Researcher: The target is the putative monooxygenase YcnE from Alphaproteobacteria: MLIVTGTVEVSVEGVEKAAKAAQEMVAETVKEPGCLIYEFSQILGHANRFRVYEEWQDQAALEAHFSAPHMAAFQAVLGEVGVTSSDIYRVAGGEKQPLR

The starting nanobody, numbered sequentially along its chain, is: EVQLVESGGGLVQPGGSLRLSCAASGFTFSNYWMSWVRQAPGKGLEWIGRIDLKGDTDYNPSLKSLVTISRDNSKNTLYLQMNSLRAEDTATYYCARIFLLYINVPPDDLSLLDYWGQGTTVTVSS

Folding the sequences together gives this model.
């Protein structure tokens, strides 16, 4: 199981378009084989900053995700509005455990 | 249609220098991080480096002293300057575009390159 998470910032002018595209991206991504969780959230106090949280069954599922048509469509929208920063990491190894 | 067209390849003597160009069209070039990759005859793909929107670069440590990546957003053009070329630098050189969401993932992960040019061939031979 892989976790992919981090933040992306878009131009202030592009926030509404990016948020709509992110909703469409989520709707399609959750249908992918091996997608366990896929969520975008807007950061409170930073409307143009989004957090993505993803869980993938294995590396193969994540690599297939990069080739998905909805990924290409989402990237095209982000390319038009402008991504001002992106800080997304893959976390491999480790185990989710109850907090207590 | 996204297009990336490399040029400037050719024959060069050992110790020589060469500047490769990559002409981009069909997308907002200034909004994308870009990468250079090469493939020597009979070998796998080797990541050379990447450049962000501001012109800041990251390089493959084994090639860092030999290469410089730059961009001219007004001309939609990515560049690779190579110096002190050696026979082992003989390869096909590709420019490629990086996924915007995953630009902070390890830069040598070539699966994050969504569009590639056709390549230009550099031959280093005496």
């Amino acid at each position: 199981m892989l976790i992919v998470t981090g933040t992306v910032e878009v131009s202030v002018e592009g926030v509404e378009k990016a948020a709509k595209a992110a909703q469409e991206m989520v709707a399609e991504t959750v249908k992918e084989p091996g997608c366990l969780i896929y969520e975008f959230s807007q950061i409170l106090g930073h409307a143009n900053r989004f957090r993505v949280y993803e869980e993938w069954q294995d590396q193969a599922a994540l690599e297939a995700h990069f080739s998905a048509p909805h990924m290409a469509a989402f990237q095209a929208v982000l390319g038009e509005v402008g991504v001002t920063s992106s800080d997304i990491y893959r976390v491999a190894g480790g185990e989710k455990q109850p907090l207590r | 249609e996204v297009q990336l067209v490399e040029s400037g390849g050719g024959l060069v003597q050992p110790g020589g220098s060469l500047r490769l160009s990559c002409a981009a069209s069909g997308f907002t070039f200034s909004n994308y991080w870009m990468s250079w990759v090469r493939q020597a005859p009979g070998k796998g793909l080797e990541w050379i480096g990447r450049i962000d929107l501001k012109g800041d670069t990251d390089y493959n440590p084994s090639l860092k002293s030999l290469v410089t990546i730059s961009r001219d957003n007004s001309k939609n053009t990515l560049y690779l300057q190579m110096n002190s070329l050696r026979a082992e630098d003989t390869a096909t050189y590709y420019c490629a575009r990086i996924f915007l969401l995953y630009i902070n993932v390890p830069p040598d992960d070539l699966s994050l390159l969504d569009y590639w040019g056709q390549g230009t061939t550099v031959t280093v031979s005496s």

Modeller: Every structure and every effect on binding here is calculated, not measured.

Researcher: What does L100R in the binder's CDR3 do?

Modeller: It gives a poorer predicted binder. The leucine rests against target L78 and V83, while its backbone hydrogen-bonds to target Q75. The arginine mutant cannot be placed reliably, so it is only an inference that this nonpolar patch resists a charge.

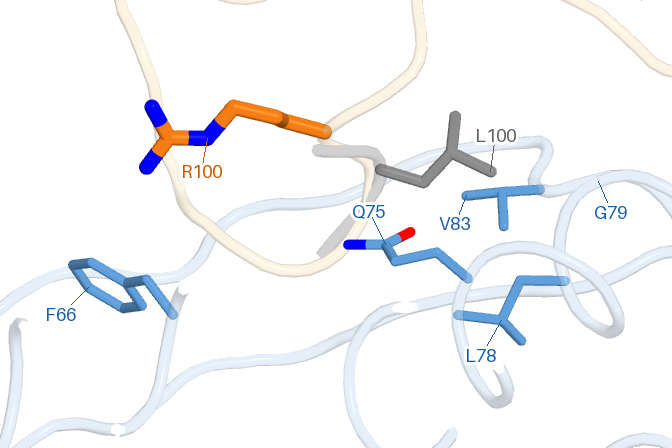
L100R with target Q75, L78 and V83; the old side chain is gray, the new one orange and target residues blue. The close-ups each come from a single predicted structure, whose polar contacts are dashed; the discussion ignores those that don't recur across predictions.

Researcher: And F99N/V105L?

Modeller: Computed binding goes up, and this mutant becomes the parent for further substitutions. Binder residue 99 trades aromatic contact with target M71 and Q75 for a hydrogen bond to Q75. At 105, valine only grazes target I88, whereas the longer leucine reaches target Y89 and R90. Either change could be responsible.

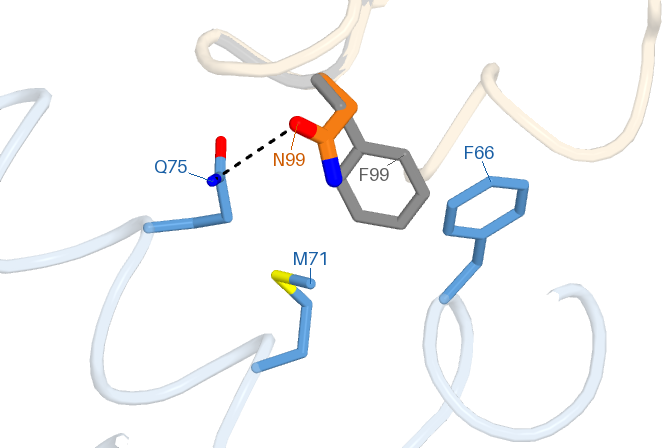
F99N beside target F66, M71 and Q75.

Researcher: What if Y102F removes the tyrosine's hydroxyl?

Modeller: Predicted binding is about the same, so the parent stays. Phenylalanine keeps contact with target F66 but loses target M71, I88 and the hydrogen bond to E54. Other contacts come and go along CDR3, perhaps balancing out.

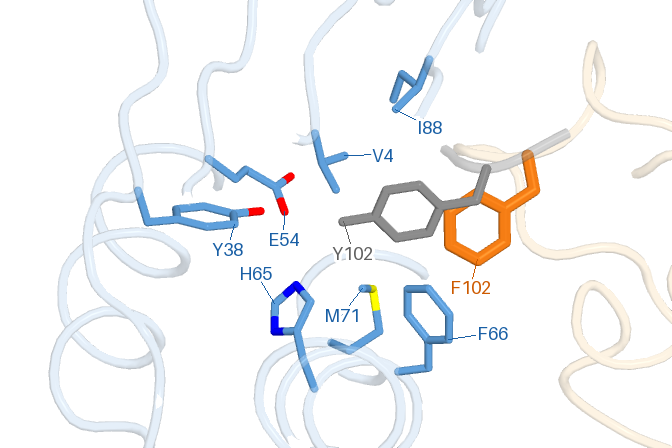
Y102F among target E54, F66, M71 and I88.

Researcher: How does the reversion N99F fare?

Modeller: The calculation disfavors it. The ring again lies against target M71 and Q75, replacing asparagine's hydrogen bond to Q75. With binder L105 unchanged, this isolates a benefit of N99, which stays. A small amide may be the better partner for the target's glutamine.

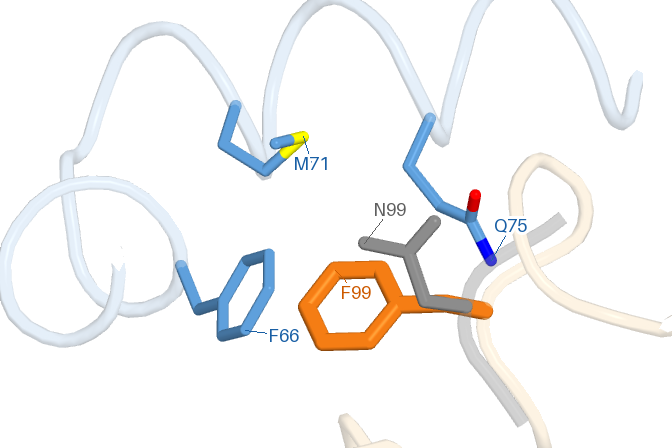
N99F with target M71 and Q75.

Researcher: What about P106D?

Modeller: This is a better predicted binder and the new parent. Proline has no lasting contact with the target, while aspartate forms a salt bridge with target R90. Binder Y102 also gains contact with target V4, E54 and H65, so both charge pairing and a resettled loop may contribute.

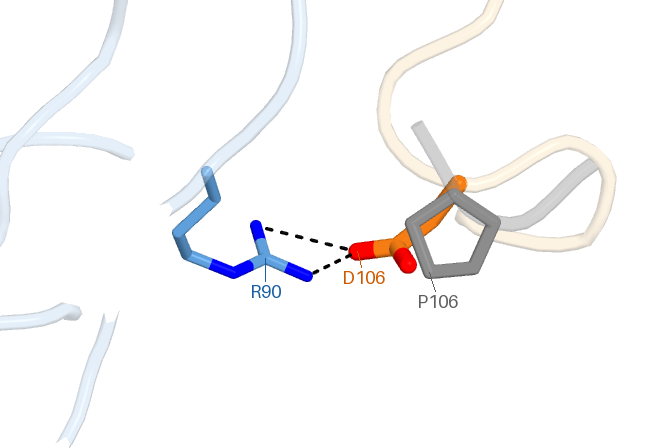
P106D with target R90.

Researcher: What happens with I98F/S111G?

Modeller: Computed binding falls sharply, and the pair is dropped. Neither residue at binder position 98 touches the target steadily. Serine 111 only brushes target E63 and F66, and glycine only F66. These contacts don't explain so large a loss.

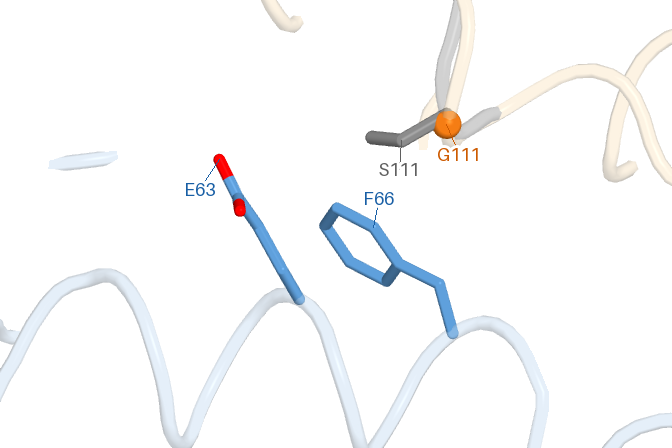
S111G near target E63 and F66.

Researcher: And Y32Q/L105W, spanning CDR1 and CDR3?

Modeller: The calculation has no real preference, and the parent is retained. Glutamine loses tyrosine's hydrogen bond to the target Q75 backbone and most of its contact with target G79. Tryptophan keeps target F66 and R90, exchanges Y89 for V4 and L62, and hydrogen-bonds to the target I88 backbone. Binder Y102 meanwhile loses contacts, so gains and losses may cancel.

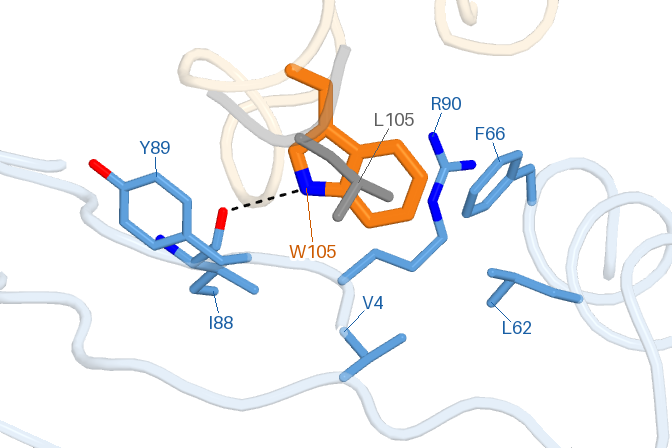
L105W among target V4, L62, F66, I88, Y89 and R90.

Researcher: What does Y32W/D106S/S111V give?

Modeller: A better predicted binder, which takes over as parent. Tryptophan lies against target Q75 and G79, replacing tyrosine's hydrogen bond with a broader ring, and valine makes firmer contact with target F66 than serine does. Serine 106 gives up the salt bridge to target R90. Added nonpolar contact may outweigh that loss, though no single substitution can be credited.

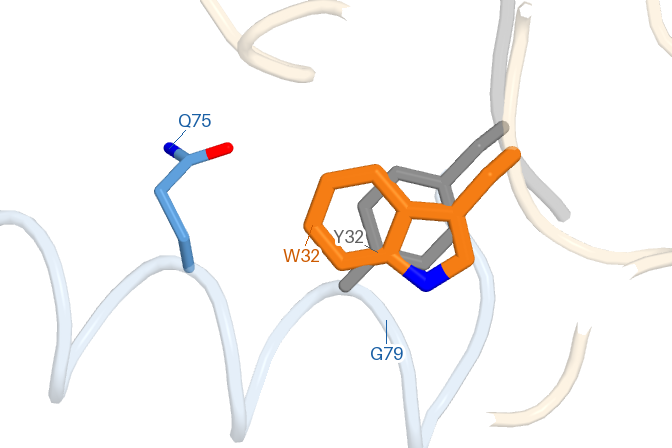
Y32W beside target Q75 and G79.

Researcher: How about L100K?

Modeller: It is strongly disfavored by the calculation, so leucine stays. Lysine preserves the backbone hydrogen bond to target Q75 and the contacts with target L78 and V83, even adding G79. The likely cost is holding a charge against nonpolar side chains, which would fit the arginine result too.

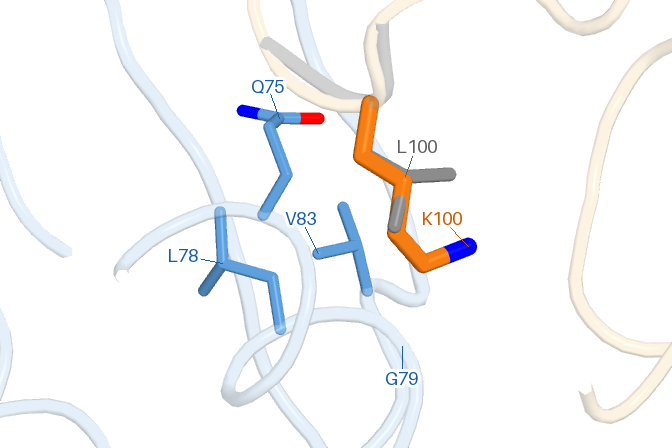
L100K with target Q75, L78, G79 and V83.

Researcher: And Y102R/L112H?

Modeller: Computed binding goes down, and neither is kept. Arginine still touches target F66 but loses tyrosine's hydrogen bond to target E54 and its contacts with M71 and I88. Histidine loses leucine's contact with target F66. Both make the binder more polar beside a largely hydrophobic surface, and either could be at fault.

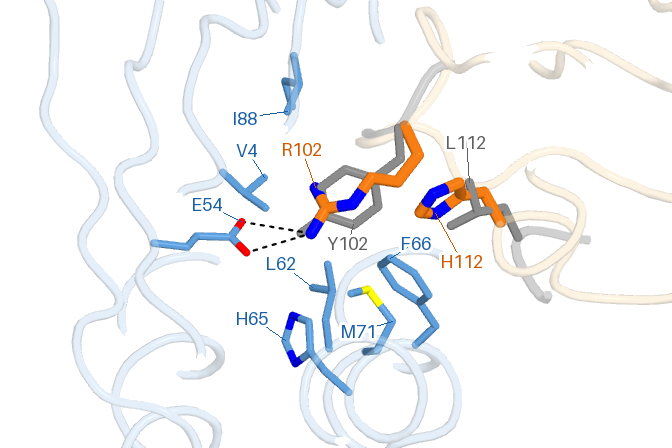
Y102R/L112H with target E54, H65, F66, M71 and I88.

Researcher: What does I98F do alone?

Modeller: Predicted binding hardly moves, leaving the parent in place. Neither side chain engages the target steadily. Elsewhere, binder N104 gains a hydrogen bond to target Y89, while binder N99 loses its bond to target Q75.

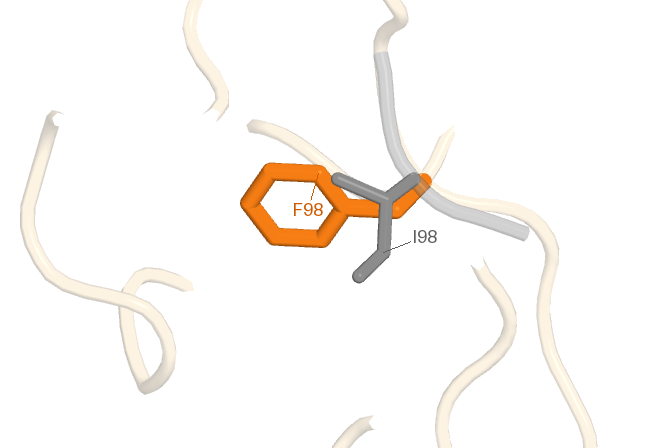
I98F, with no target residue near enough to draw.

Researcher: What about N31Y in CDR1?

Modeller: That mutant is a poorer predicted binder and is set aside. Asparagine hydrogen-bonds to the backbone of target G79, whereas tyrosine leans on target G82. Ring contact apparently cannot make up for a well-placed polar bond near the end of this target helix.

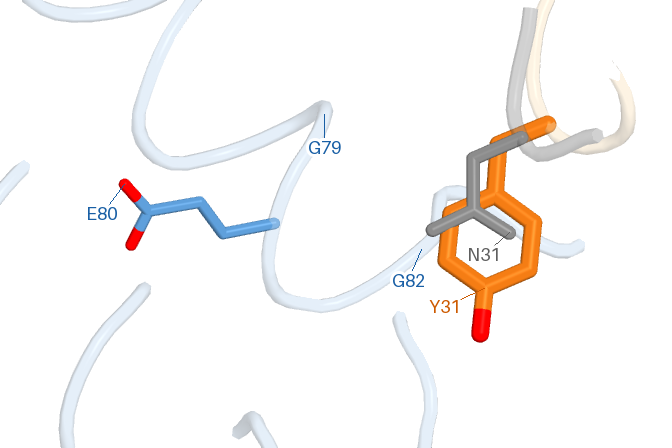
N31Y near target G79, E80 and G82.

Researcher: How does W32Y/Y102F compare?

Modeller: Computed binding drops steeply, so the parent stands. Tyrosine 32 keeps target G79 but swaps tryptophan's packing against target Q75 for a bond to its backbone. Phenylalanine 102 keeps target F66, M71 and I88 but loses the hydrogen bond to E54. Since Y102F is neutral in an earlier parent, suspicion falls on W32Y, although this pair cannot settle it.

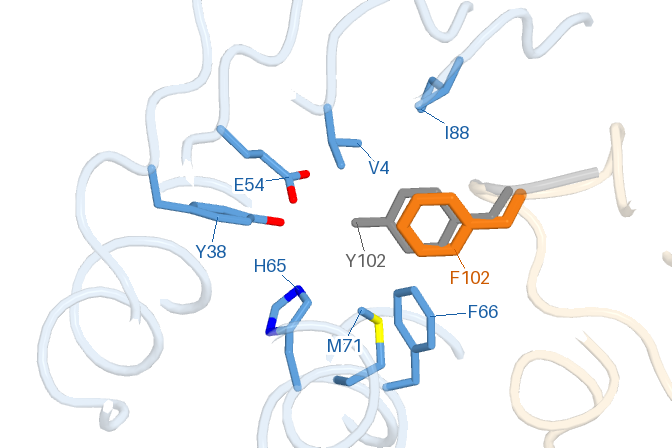
Y102F with target E54, H65, F66, M71 and I88.

Researcher: And I98F/V111G?

Modeller: The calculation favors it, making it the new parent. Binder residue 98 still has no stable target contact, glycine retains only a trace of valine's contact with target F66, and binder Y102 gains target H65. The contacts explain little. The same F98 and G111 are strongly disfavored alongside binder Y32 and D106, so their effect depends on context, possibly through loop shape.

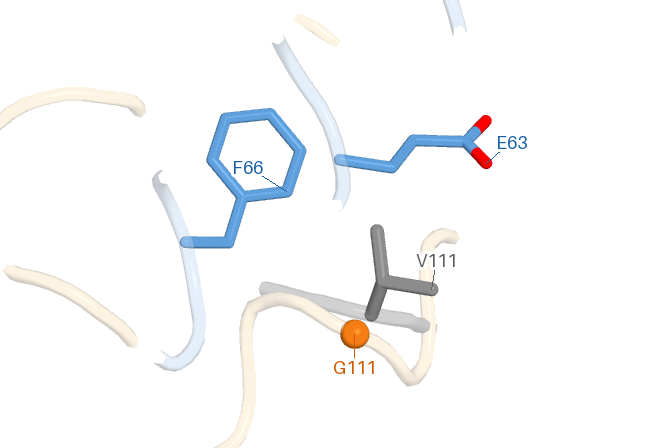
V111G near target E63 and F66.

Researcher: What does W32Y do by itself?

Modeller: It makes a much poorer predicted binder, so tryptophan stays. Tyrosine touches target G79 but loses target Q75. This isolates the value of W32 in this parent, plausibly because its larger ring spans adjacent turns of the target helix, where glycine leaves room for a close approach.

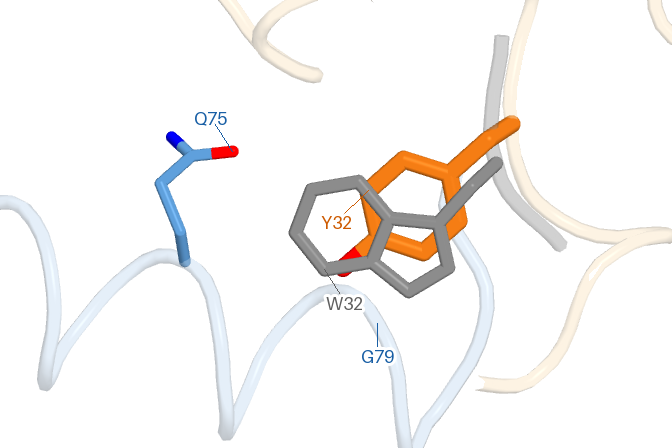
W32Y beside target Q75 and G79.

Researcher: What about N99H/L101Y/D109F?

Modeller: Computed binding goes down a long way, and the parent is kept. Histidine retains the hydrogen bond to target Q75 and adds M71. Tyrosine meets the same target V8, F74, L78 and I88 as leucine, and phenylalanine reaches target E63 and F66, where aspartate only skims F66. However, binder L100 and N104 lose their hydrogen bonds to target Q75 and S86, respectively. A bulkier, more polar residue in leucine's pocket might displace the loop, but the three effects can't be separated.

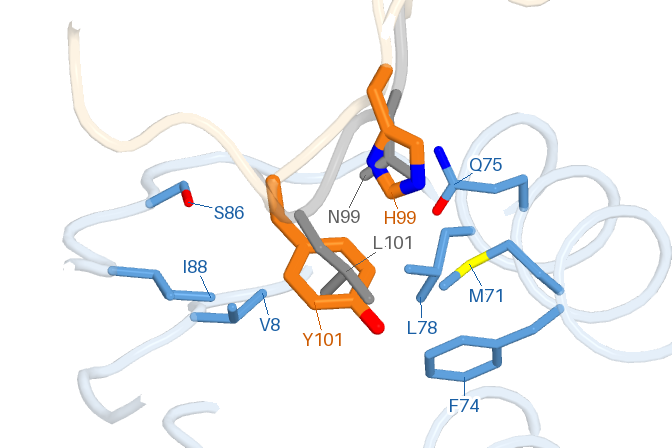
N99H/L101Y with target V8, M71, F74, Q75, L78 and I88.

Researcher: Which design is best overall?

Modeller: The current parent, Y32W/I98F/F99N/V105L/P106S/S111G relative to the start. It is a far better predicted binder than the starting nanobody, with a confidently modelled interface: EVQLVESGGGLVQPGGSLRLSCAASGFTFSNWWMSWVRQAPGKGLEWIGRIDLKGDTDYNPSLKSLVTISRDNSKNTLYLQMNSLRAEDTATYYCARFNLLYINLSPDDLGLLDYWGQGTTVTVSS

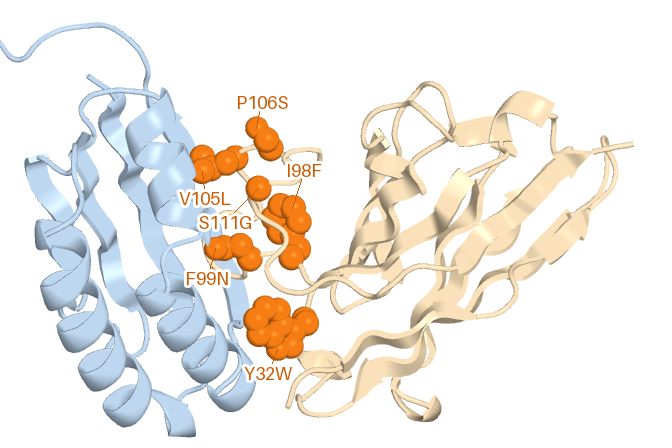
The final complex, with the target pale blue, the binder pale orange and side chains that differ from the start as orange spheres.

Researcher: So what does this target want from a binder?

Modeller: The predictions favor a hydrophobic CDR3 center bordered by hydrogen bonds. Binder L100 covers target L78 and V83, and binder L101 sits among target V8, F74, L78 and I88. An aromatic ring at binder 102 meets target F66, M71 and I88; tyrosine also bonds to target E54 and H65, though its hydroxyl is dispensable in an early parent.

Along the target helix carrying Q75 and G79, the calculation prefers a broad tryptophan at binder 32 and small hydrogen-bonding amides at 31 and 99. Binder I103, N104 and L105 follow the target strand from S86 to R90, and binder L112 touches target F66, though none of these is tested alone. A salt bridge to target R90 is favored in one parent, but the best design does without it.

The predictions argue against a positive charge at binder 100, tyrosine at 31, phenylalanine at 99 and shrinking W32 to tyrosine. They favor F98 with G111 in only one of two backgrounds, so that pair needs rechecking whenever the rest of the binder changes.